# Mutating an antibody Fv against a Cro/CI family regulator

The binder covers a mostly helical surface of a Cro/CI family transcriptional regulator from Bacillota, where hydrophobic side chains lie among charged ones. All structures here are models, and every effect on binding is a prediction drawn from them.

Target: MRKKKKSSFESSIHVYRAMARMTQQDLANRVGVSRQTIIQLERNKYNPSLLLAHDIANVFGVTIDDVFTFKETLNDDVEQEA

Starting Fv: VH: QVQLQQSGAELMNPGASVKISCKSTGYVYGFHPTEWVKQRPGHGLEWMGEIAPAYEEANHNEKFKGKAIFTADASSNTAYMELSSLTSEDSAVYYCARPKIKKLELEQYWGQGTLVTVSA VL: DVLMTQTPLSLPVSLGDQASISCRSSQTLEDDDGIELLEWYLQKPGQSPKLLIYKASERSSGVPDRVSGSGSGTDFTLKISRVEAEDLGVYYCFQALQSPFTFGGGTKLEIK

Co-folded model of the target and the binder:
Amino acid sequence: MRKKKKSSFESSIHVYRAMARMTQQDLANRVGVSRQTIIQLERNKYNPSLLLAHDIANVFGVTIDDVFTFKETLNDDVEQEA
Amino acid sequence: QVQLQQSGAELMNPGASVKISCKSTGYVYGFHPTEWVKQRPGHGLEWMGEIAPAYEEANHNEKFKGKAIFTADASSNTAYMELSSLTSEDSAVYYCARPKIKKLELEQYWGQGTLVTVSA
Amino acid sequence: DVLMTQTPLSLPVSLGDQASISCRSSQTLEDDDGIELLEWYLQKPGQSPKLLIYKASERSSGVPDRVSGSGSGTDFTLKISRVEAEDLGVYYCFQALQSPFTFGGGTKLEIK
């Protein structure tokens, strides 16, 4: 049985936003997206483009890796076809 | 080394206006707001408002709307606060402050304070 | 506006004592993400305020381990486990949840 790697991440946007005293709307305006996009990013329910991730990190003066913590997981195959 | 250098003490007549500067030197990230804080003798600290250079919109404590105007000049890393129609209640030390954010850490830098004295 | 009430107003101590300062807000300081937006500042005589604690319990850079913050909701505490001369001054709590942001009235930590 062969396992596949799958990357995921958790964001710390809400922590950085709190330190910067920015609302979700403030951050959204700064990076040119809707407030709802920021909400979904903070809930880890949206996979941002590389440029959006960069722009968000740049608002706080930190790197993408500072804001987003990436993980690697292994998934088993769940179906086998005969 | 990050430093905030404020303009010097001011002795002012009632009804006049004064403009206080807050210059950032060293490594300062221009996206973060400059905050302004008032301290009257015996009255503690009072948050007046803030302005970010990349945003032209200030966030005021309503108490100071009409009294204080915040501006910023990104090219010189300098924030300004102008106080108008001065009265004795405006006699105070005024501080500026800015955050510096690192990976999951917050630091804050403060100016040395500017004493404004409004003669009676 | 969120009212911030500090107690005591003056806290006389001997060097080496433990000190505890209370701050109470008129409404919860917990944001939608569960972050407590409460800060503590120290202003030493003749100096600008200095950030000690943010997010209720996180120490800013350079703040010694003997200074700690705790609490949630509307009740917060700053503790200093072994008071040194460098700790003397006026402590302010500060809420960063709702504009206009507001300070507590201050607590003067002084030698008795």
């Amino acid at each position: 049985m062969r396992k596949k790697k799958k990357s995921s991440f958790e964001s710390s946007i809400h922590v950085y936003r709190a330190m910067a005293r920015m609302t979700q709307q403030d951050l959204a305006n700064r990076v040119g997206v809707s407030r709802q996009t920021i909400i979904q990013l903070e809930r880890n329910k949206y996979n941002p483009s590389l440029l959006l991730a960069h722009d968000i990190a740049n608002v706080f003066g930190v790197t993408i890796d500072d804001v987003f913590t990436f993980k690697e997981t292994l998934n088993d195959d769940v179906e086998q076809e005969a | 080394q990050v430093q905030l250098q404020q303009s010097g003490a001011e002795l002012m007549n009632p009804g006049a206006s004064v403009k206080i500067s807050c210059k950032s030197t060293g490594y300062v990230y221009g996206f973060h707001p400059t905050e302004w804080v008032k301290q009257r003798p015996g009255h503690g600290l009072e948050w007046m408002g803030e302005i970010a250079p990349a945003y032209e919109e200030a966030n005021h404590n309503e108490k100071f709307k009409g009294k204080a105007i915040f501006t910023a000049d990104a090219s010189s890393n300098t924030a300004y606060m102008e106080l108008s129609s001065l009265t004795s209640e405006d006699s105070a030390v005024y501080y500026c402050a800015r955050p510096k954010i690192k990976k999951l850490e917050l630091e804050q830098y403060w100016g040395q304070g500017t004493l404004v004295t409004v003669s009676a | 506006d969120v009212l911030m009430t500090q107690t005591p107003l003056s806290l006389p101590v001997s060097l080496g004592d433990q000190a505890s300062i209370s701050c109470r807000s008129s409404q919860t300081l917990e944001d939608d993400d569960g972050i407590e937006l409460l800060e503590w500042y120290l202003q030493k005589p003749g100096q600008s305020p200095k950030l000690l604690i943010y997010k209720a319990s996180e120490r800013s850079s350079g703040v010694p381990d003997r200074v700690s913050g705790s609490g949630s909701g509307t009740d917060f505490t700053l503790k200093i486990s072994r008071v040194e001369a460098e700790d003397l001054g006026v402590y302010y709590c500060f809420q960063a949840l709702q504009s206009p942001f507001t300070f507590g009235g201050g607590t003067k930590l002084e030698i008795k």

Numbering is sequential along each chain. Binder residues are marked VH or VL, and unmarked residues belong to the target.

## 1. VH K103N

With VH K103N in CDR-H3, the design ranks lower than the starting Fv. The original lysine rests against D66 on the target, whereas asparagine is shorter and has no positive charge to complement that acid. This may explain the result, but the mutant cannot be placed reliably, so its contacts are unknown. The starting Fv remains the running best.

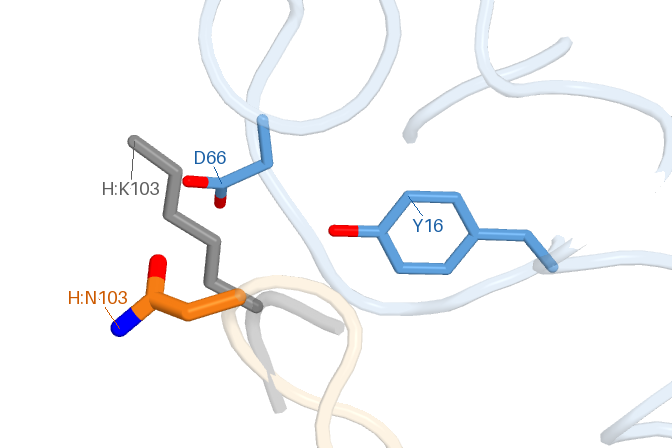
VH K103N beside target Y16 and D66, with the old side chain in gray, the new one in orange and target residues in blue. Each close-up shows one of several predicted models, with close polar atoms joined by dashes; the text goes by what most predictions agree on, which may be fewer bonds.

## 2. VH I101V and VH L106Y

Pairing VH I101V with VH L106Y, both in CDR-H3, gives a design expected to be a much weaker binder. The isoleucine lies on the hydrophobic patch of Y16, M19 and A20, and the leucine touches M19. Valine may cover too little of this patch, or tyrosine may crowd it. The model gives no dependable pose, and neither mutation is kept.

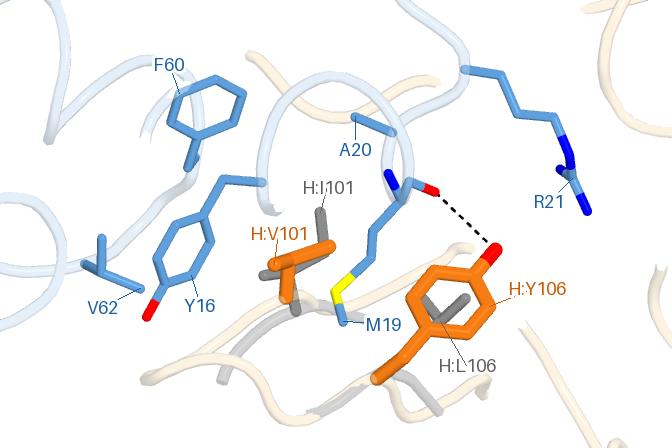
VH I101V and VH L106Y near target Y16, M19, A20 and F60.

## 3. VH P33N

Computed binding goes up with VH P33N in CDR-H1. Proline only grazes A20, while asparagine forms a hydrogen bond with R30. Its amide oxygen is a natural acceptor for arginine, and the gain probably reflects this new polar contact. It comes even though VH Y29 loses its hydrogen bonds and packing with N58. This design becomes the running best.

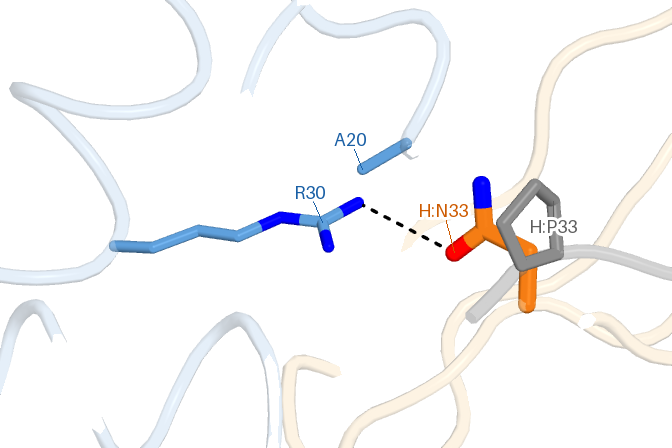
VH P33N with target A20 and R30.

## 4. VH E35Y and VL D33Y

The design carrying VH E35Y in CDR-H1 and VL D33Y in CDR-L1 outperforms the running best in silico by a wide margin. VH 35 exchanges a salt bridge with R21 for packing against the same arginine. VL 33 gives up its salt bridge with R17 but keeps its contact with H14. The old aspartate also sits close to the like-charged E42, whereas tyrosine packs against E42 and forms a hydrogen bond with it.

Relief of that repulsion and added aromatic packing plausibly outweigh the lost salt bridges, although each mutation's share is unknown. Both are carried forward.

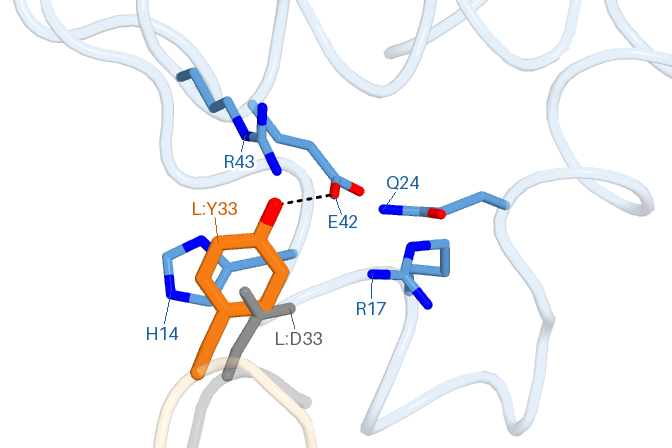
VL D33Y among target H14, R17, E42 and R43.

## 5. VH P99L and VH I101F

Predicted affinity is higher when CDR-H3 takes VH P99L and VH I101F. Proline has no stable contact with the target, and leucine only brushes M19, A20 and R21. Phenylalanine retains the isoleucine's contacts with Y16, M19 and A20 and also reaches F60, so fuller coverage of this patch is a likely contributor.

Other contacts shift too. VH Y29 gains V62, and VH H32 engages V59 and the N58 backbone, while VH K103 loses packing on D66, VH L104 its backbone hydrogen bond to Y16, and VH L106 its contact with M19. The pair joins the running best.

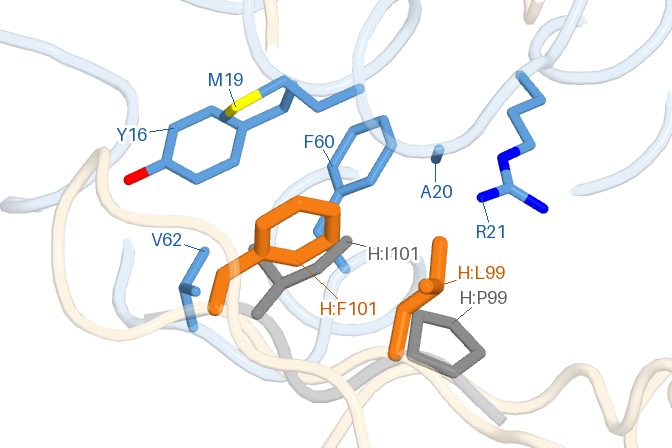
VH P99L and VH I101F against target Y16, M19, A20, R21 and F60.

## 6. VH A52M and VL A96G

VH A52M in CDR-H2, combined with VL A96G in CDR-L3, underperforms in silico. Methionine packs against R30, which alanine hardly reaches, but glycine gives up most of the contact at R21. VH F31 also loses M22, and VH H32 its bond to the N58 backbone. Any benefit at R30 appears too small to offset the losses, and both mutations are dropped.

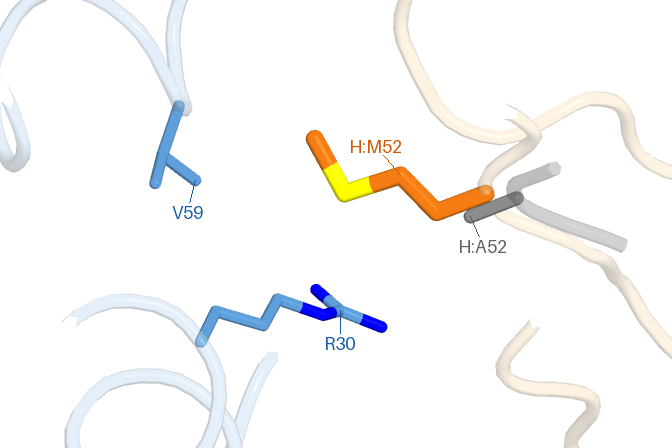
VH A52M near target R30 and V59.

## 7. VH Y35I and VH Y55A

Computed binding goes down with VH Y35I in CDR-H1 and VH Y55A in CDR-H2. In the running best, VH Y35 packs on R21 and hydrogen-bonds to the A20 backbone, while VH Y55 lies against R30 and V59. Isoleucine scarcely reaches R21, and alanine makes no lasting contact. A new salt bridge from VH E50 to R21 apparently cannot replace the rings, so both tyrosines stay.

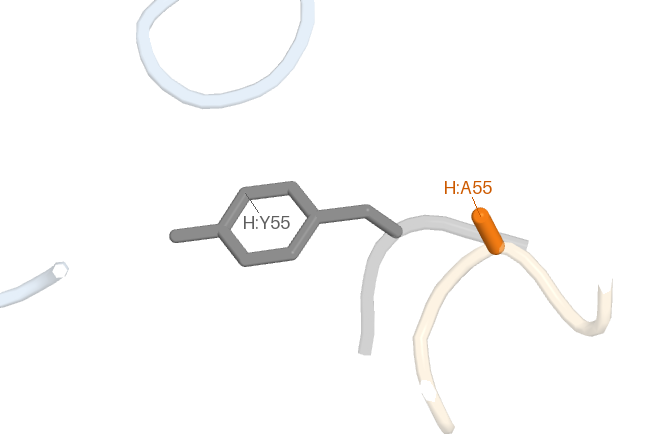
VH Y55A, with the old binder overlaid on the new pose and no target residue near enough to draw.

## 8. VH N33D and VL L37W

A design with VH N33D in CDR-H1 and VL L37W in CDR-L1 ranks far lower. Locally, both look favorable: aspartate turns the hydrogen bond with R30 into a salt bridge, and tryptophan extends the leucine's contact with A18 to V15 and M19. However, VH Y29 loses its hydrogen bond to N58 and its packing on G61 and V62. The bulky ring may displace the Fv, or the charge may be costly to bury, but the contacts do not settle the cause. The running best is unchanged.

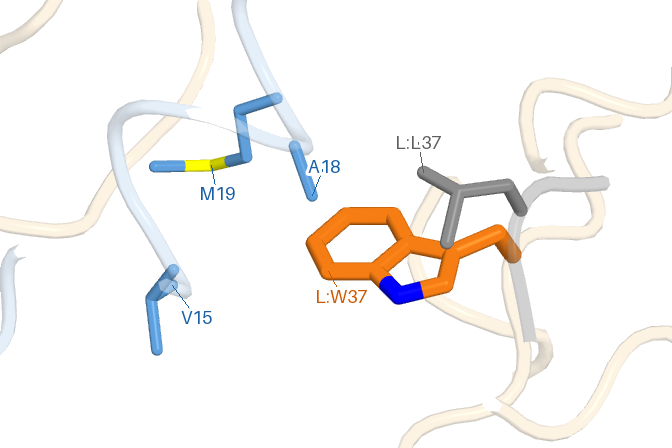
VL L37W over target V15, A18 and M19.

## 9. VH N33S

VH N33S alone is expected to make a weaker binder. Serine only just touches R30 and appears too short to preserve the hydrogen bond. VH Y29 again loses contacts, while VH F31 gains N58 and VH L99 gains A20. Together with design 3, this suggests that VH 33 benefits from a polar group able to reach R30. Asparagine is retained.

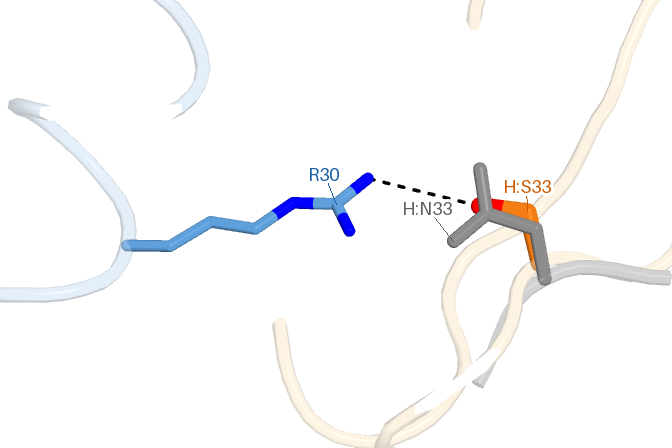
VH N33S beside target R30.

## 10. VL A96G

Predicted affinity is lower with VL A96G on its own. Removing the methyl group leaves little contact with R21, and glycine may also loosen CDR-L3. Farther away, VH Y29 and VH F31 lose some of their contacts. This mutation could therefore account for the decline in design 6, leaving the effect of VH A52M unresolved. Alanine stays.

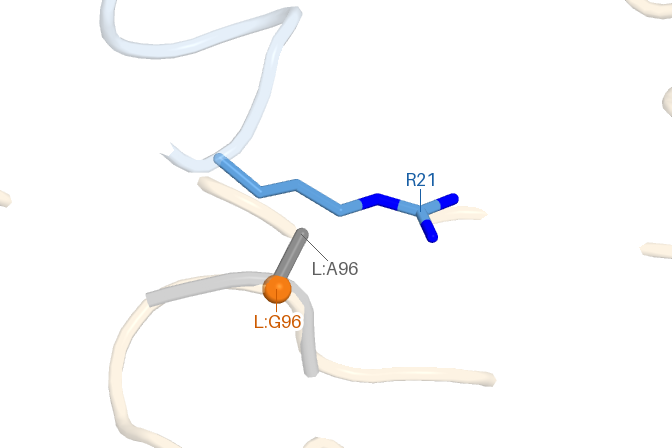
VL A96G beside target R21.

## 11. VH N33H and VL F101S

Computed binding falls sharply when VH N33H is combined with VL F101S in CDR-L3. Histidine preserves the hydrogen bond to R30, but serine leaves R21 almost untouched where the phenylalanine ring packs against it. Lost cover over this arginine is the more evident explanation, though a cost from the larger histidine cannot be excluded. Neither mutation is adopted.

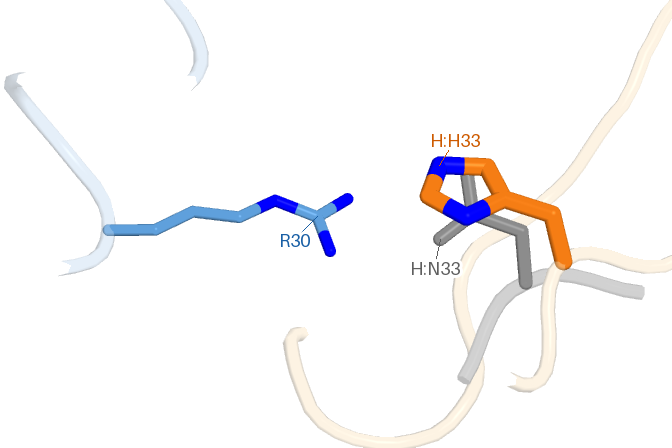
VH N33H beside target R30.

## 12. VH A52E and VH K103W

Together, VH A52E and VH K103W substantially underperform in silico. Glutamate comes closer to R30 than alanine does, yet packs against it without forming a salt bridge. In the running best, VH K103 makes a salt bridge with D66 and a backbone hydrogen bond to Y16. Tryptophan merely rests on D66, and the bond to Y16 passes to VH L104. As in design 1, losing the positive charge may matter, although the glutamate could also contribute. Both are discarded.

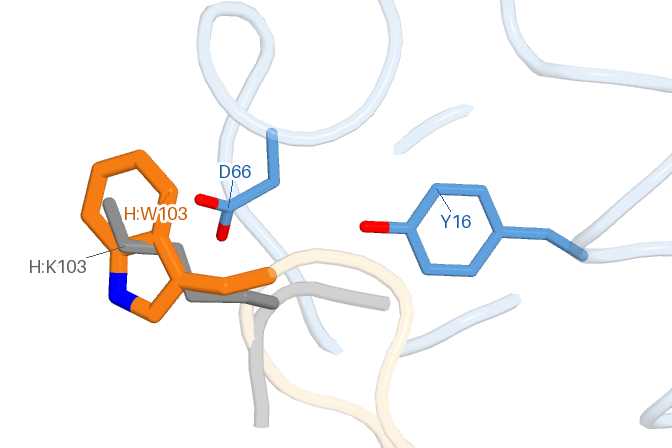
VH K103W near target Y16 and D66.

## 13. VH L99I and VL F94W

The combination of VH L99I in CDR-H3 and VL F94W in CDR-L3 ranks lower. Isoleucine packs on A20 more closely than leucine, and tryptophan contacts R21 as phenylalanine does. These local contacts do not explain the decline. VH Y29 loses contacts around N58, G61 and V62, which may signal a shifted pose. The running best stands.

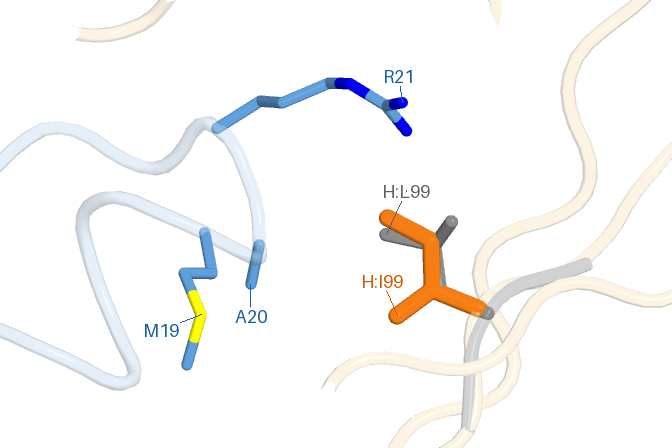
VH L99I facing target M19, A20 and R21.

## 14. VH L104F and VL I35V

With VH L104F in CDR-H3 and VL I35V in CDR-L1, predicted affinity is much lower. Phenylalanine keeps Y16 and takes over the backbone hydrogen bond from VH K103, but exchanges V15 for S12. Valine loses the isoleucine's packing on V15 and A18 and only skims H14. Both mutations thus withdraw from V15, suggesting that covering it matters. Neither is carried forward.

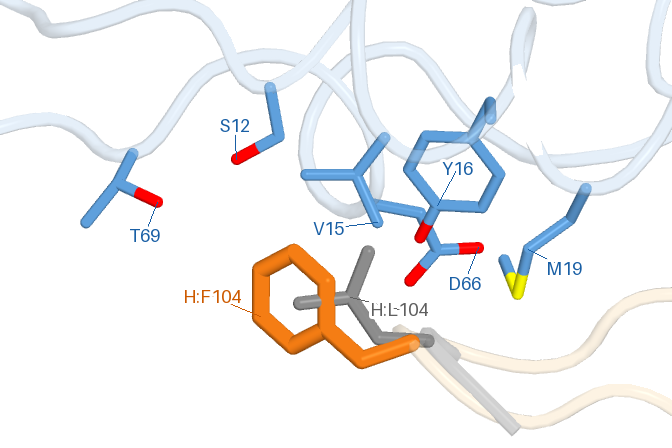
VH L104F among target S12, V15, Y16 and M19.

## 15. VH F31Y

VH F31Y in CDR-H1 is expected to give a weaker binder. Phenylalanine nestles among A20, M22, V59 and F60, whereas tyrosine retains only V59. VH H32 also moves its hydrogen bond from the N58 backbone to that of F60. The added hydroxyl probably fits poorly in this nonpolar pocket, and phenylalanine is kept.

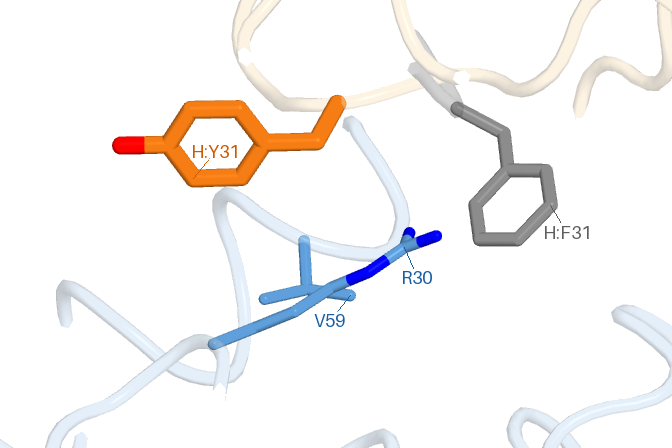
VH F31Y near target R30 and V59, with the old binder overlaid on the new pose.

## The final design and what the predictions favor

The best overall is design 5, which carries VH P33N, VH E35Y, VH P99L, VH I101F and VL D33Y. It ranks far higher in silico than the starting Fv, and its interface is modeled with confidence.

Final Fv: VH: QVQLQQSGAELMNPGASVKISCKSTGYVYGFHNTYWVKQRPGHGLEWMGEIAPAYEEANHNEKFKGKAIFTADASSNTAYMELSSLTSEDSAVYYCARLKFKKLELEQYWGQGTLVTVSA VL: DVLMTQTPLSLPVSLGDQASISCRSSQTLEDDYGIELLEWYLQKPGQSPKLLIYKASERSSGVPDRVSGSGSGTDFTLKISRVEAEDLGVYYCFQALQSPFTFGGGTKLEIK

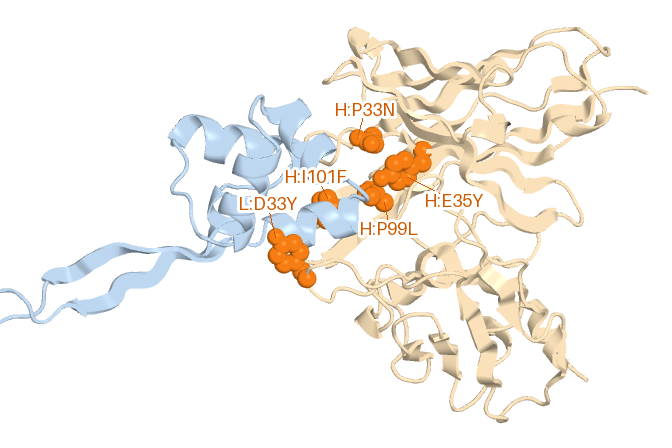
The final complex, with the target in pale blue, the binder in pale orange and side chains that differ from the start as orange spheres.

The predictions favor nonpolar cover for the target's hydrophobic surface: phenylalanine at VH 31 against A20, M22, V59 and F60, phenylalanine at VH 101 over Y16 and M19, and VH L104 and VL I35 on V15. Around R21, they favor close packing from VH Y35, VL F94, VL A96 and VL F101, alongside a salt bridge from VL E39. The polar sites suit asparagine at VH 33 for R30, lysine at VH 103 for D66, and tyrosine at VL 33 for H14 and E42.

Single mutations argue against a hydroxyl on the VH 31 ring, serine at VH 33, asparagine at VH 103 and glycine at VL 96. Paired mutations suggest, less firmly, avoiding an acid beside E42, the removal of rings around R21, and any retreat from V15. Extra bulk or an added salt bridge does not by itself ensure higher predicted affinity on this surface.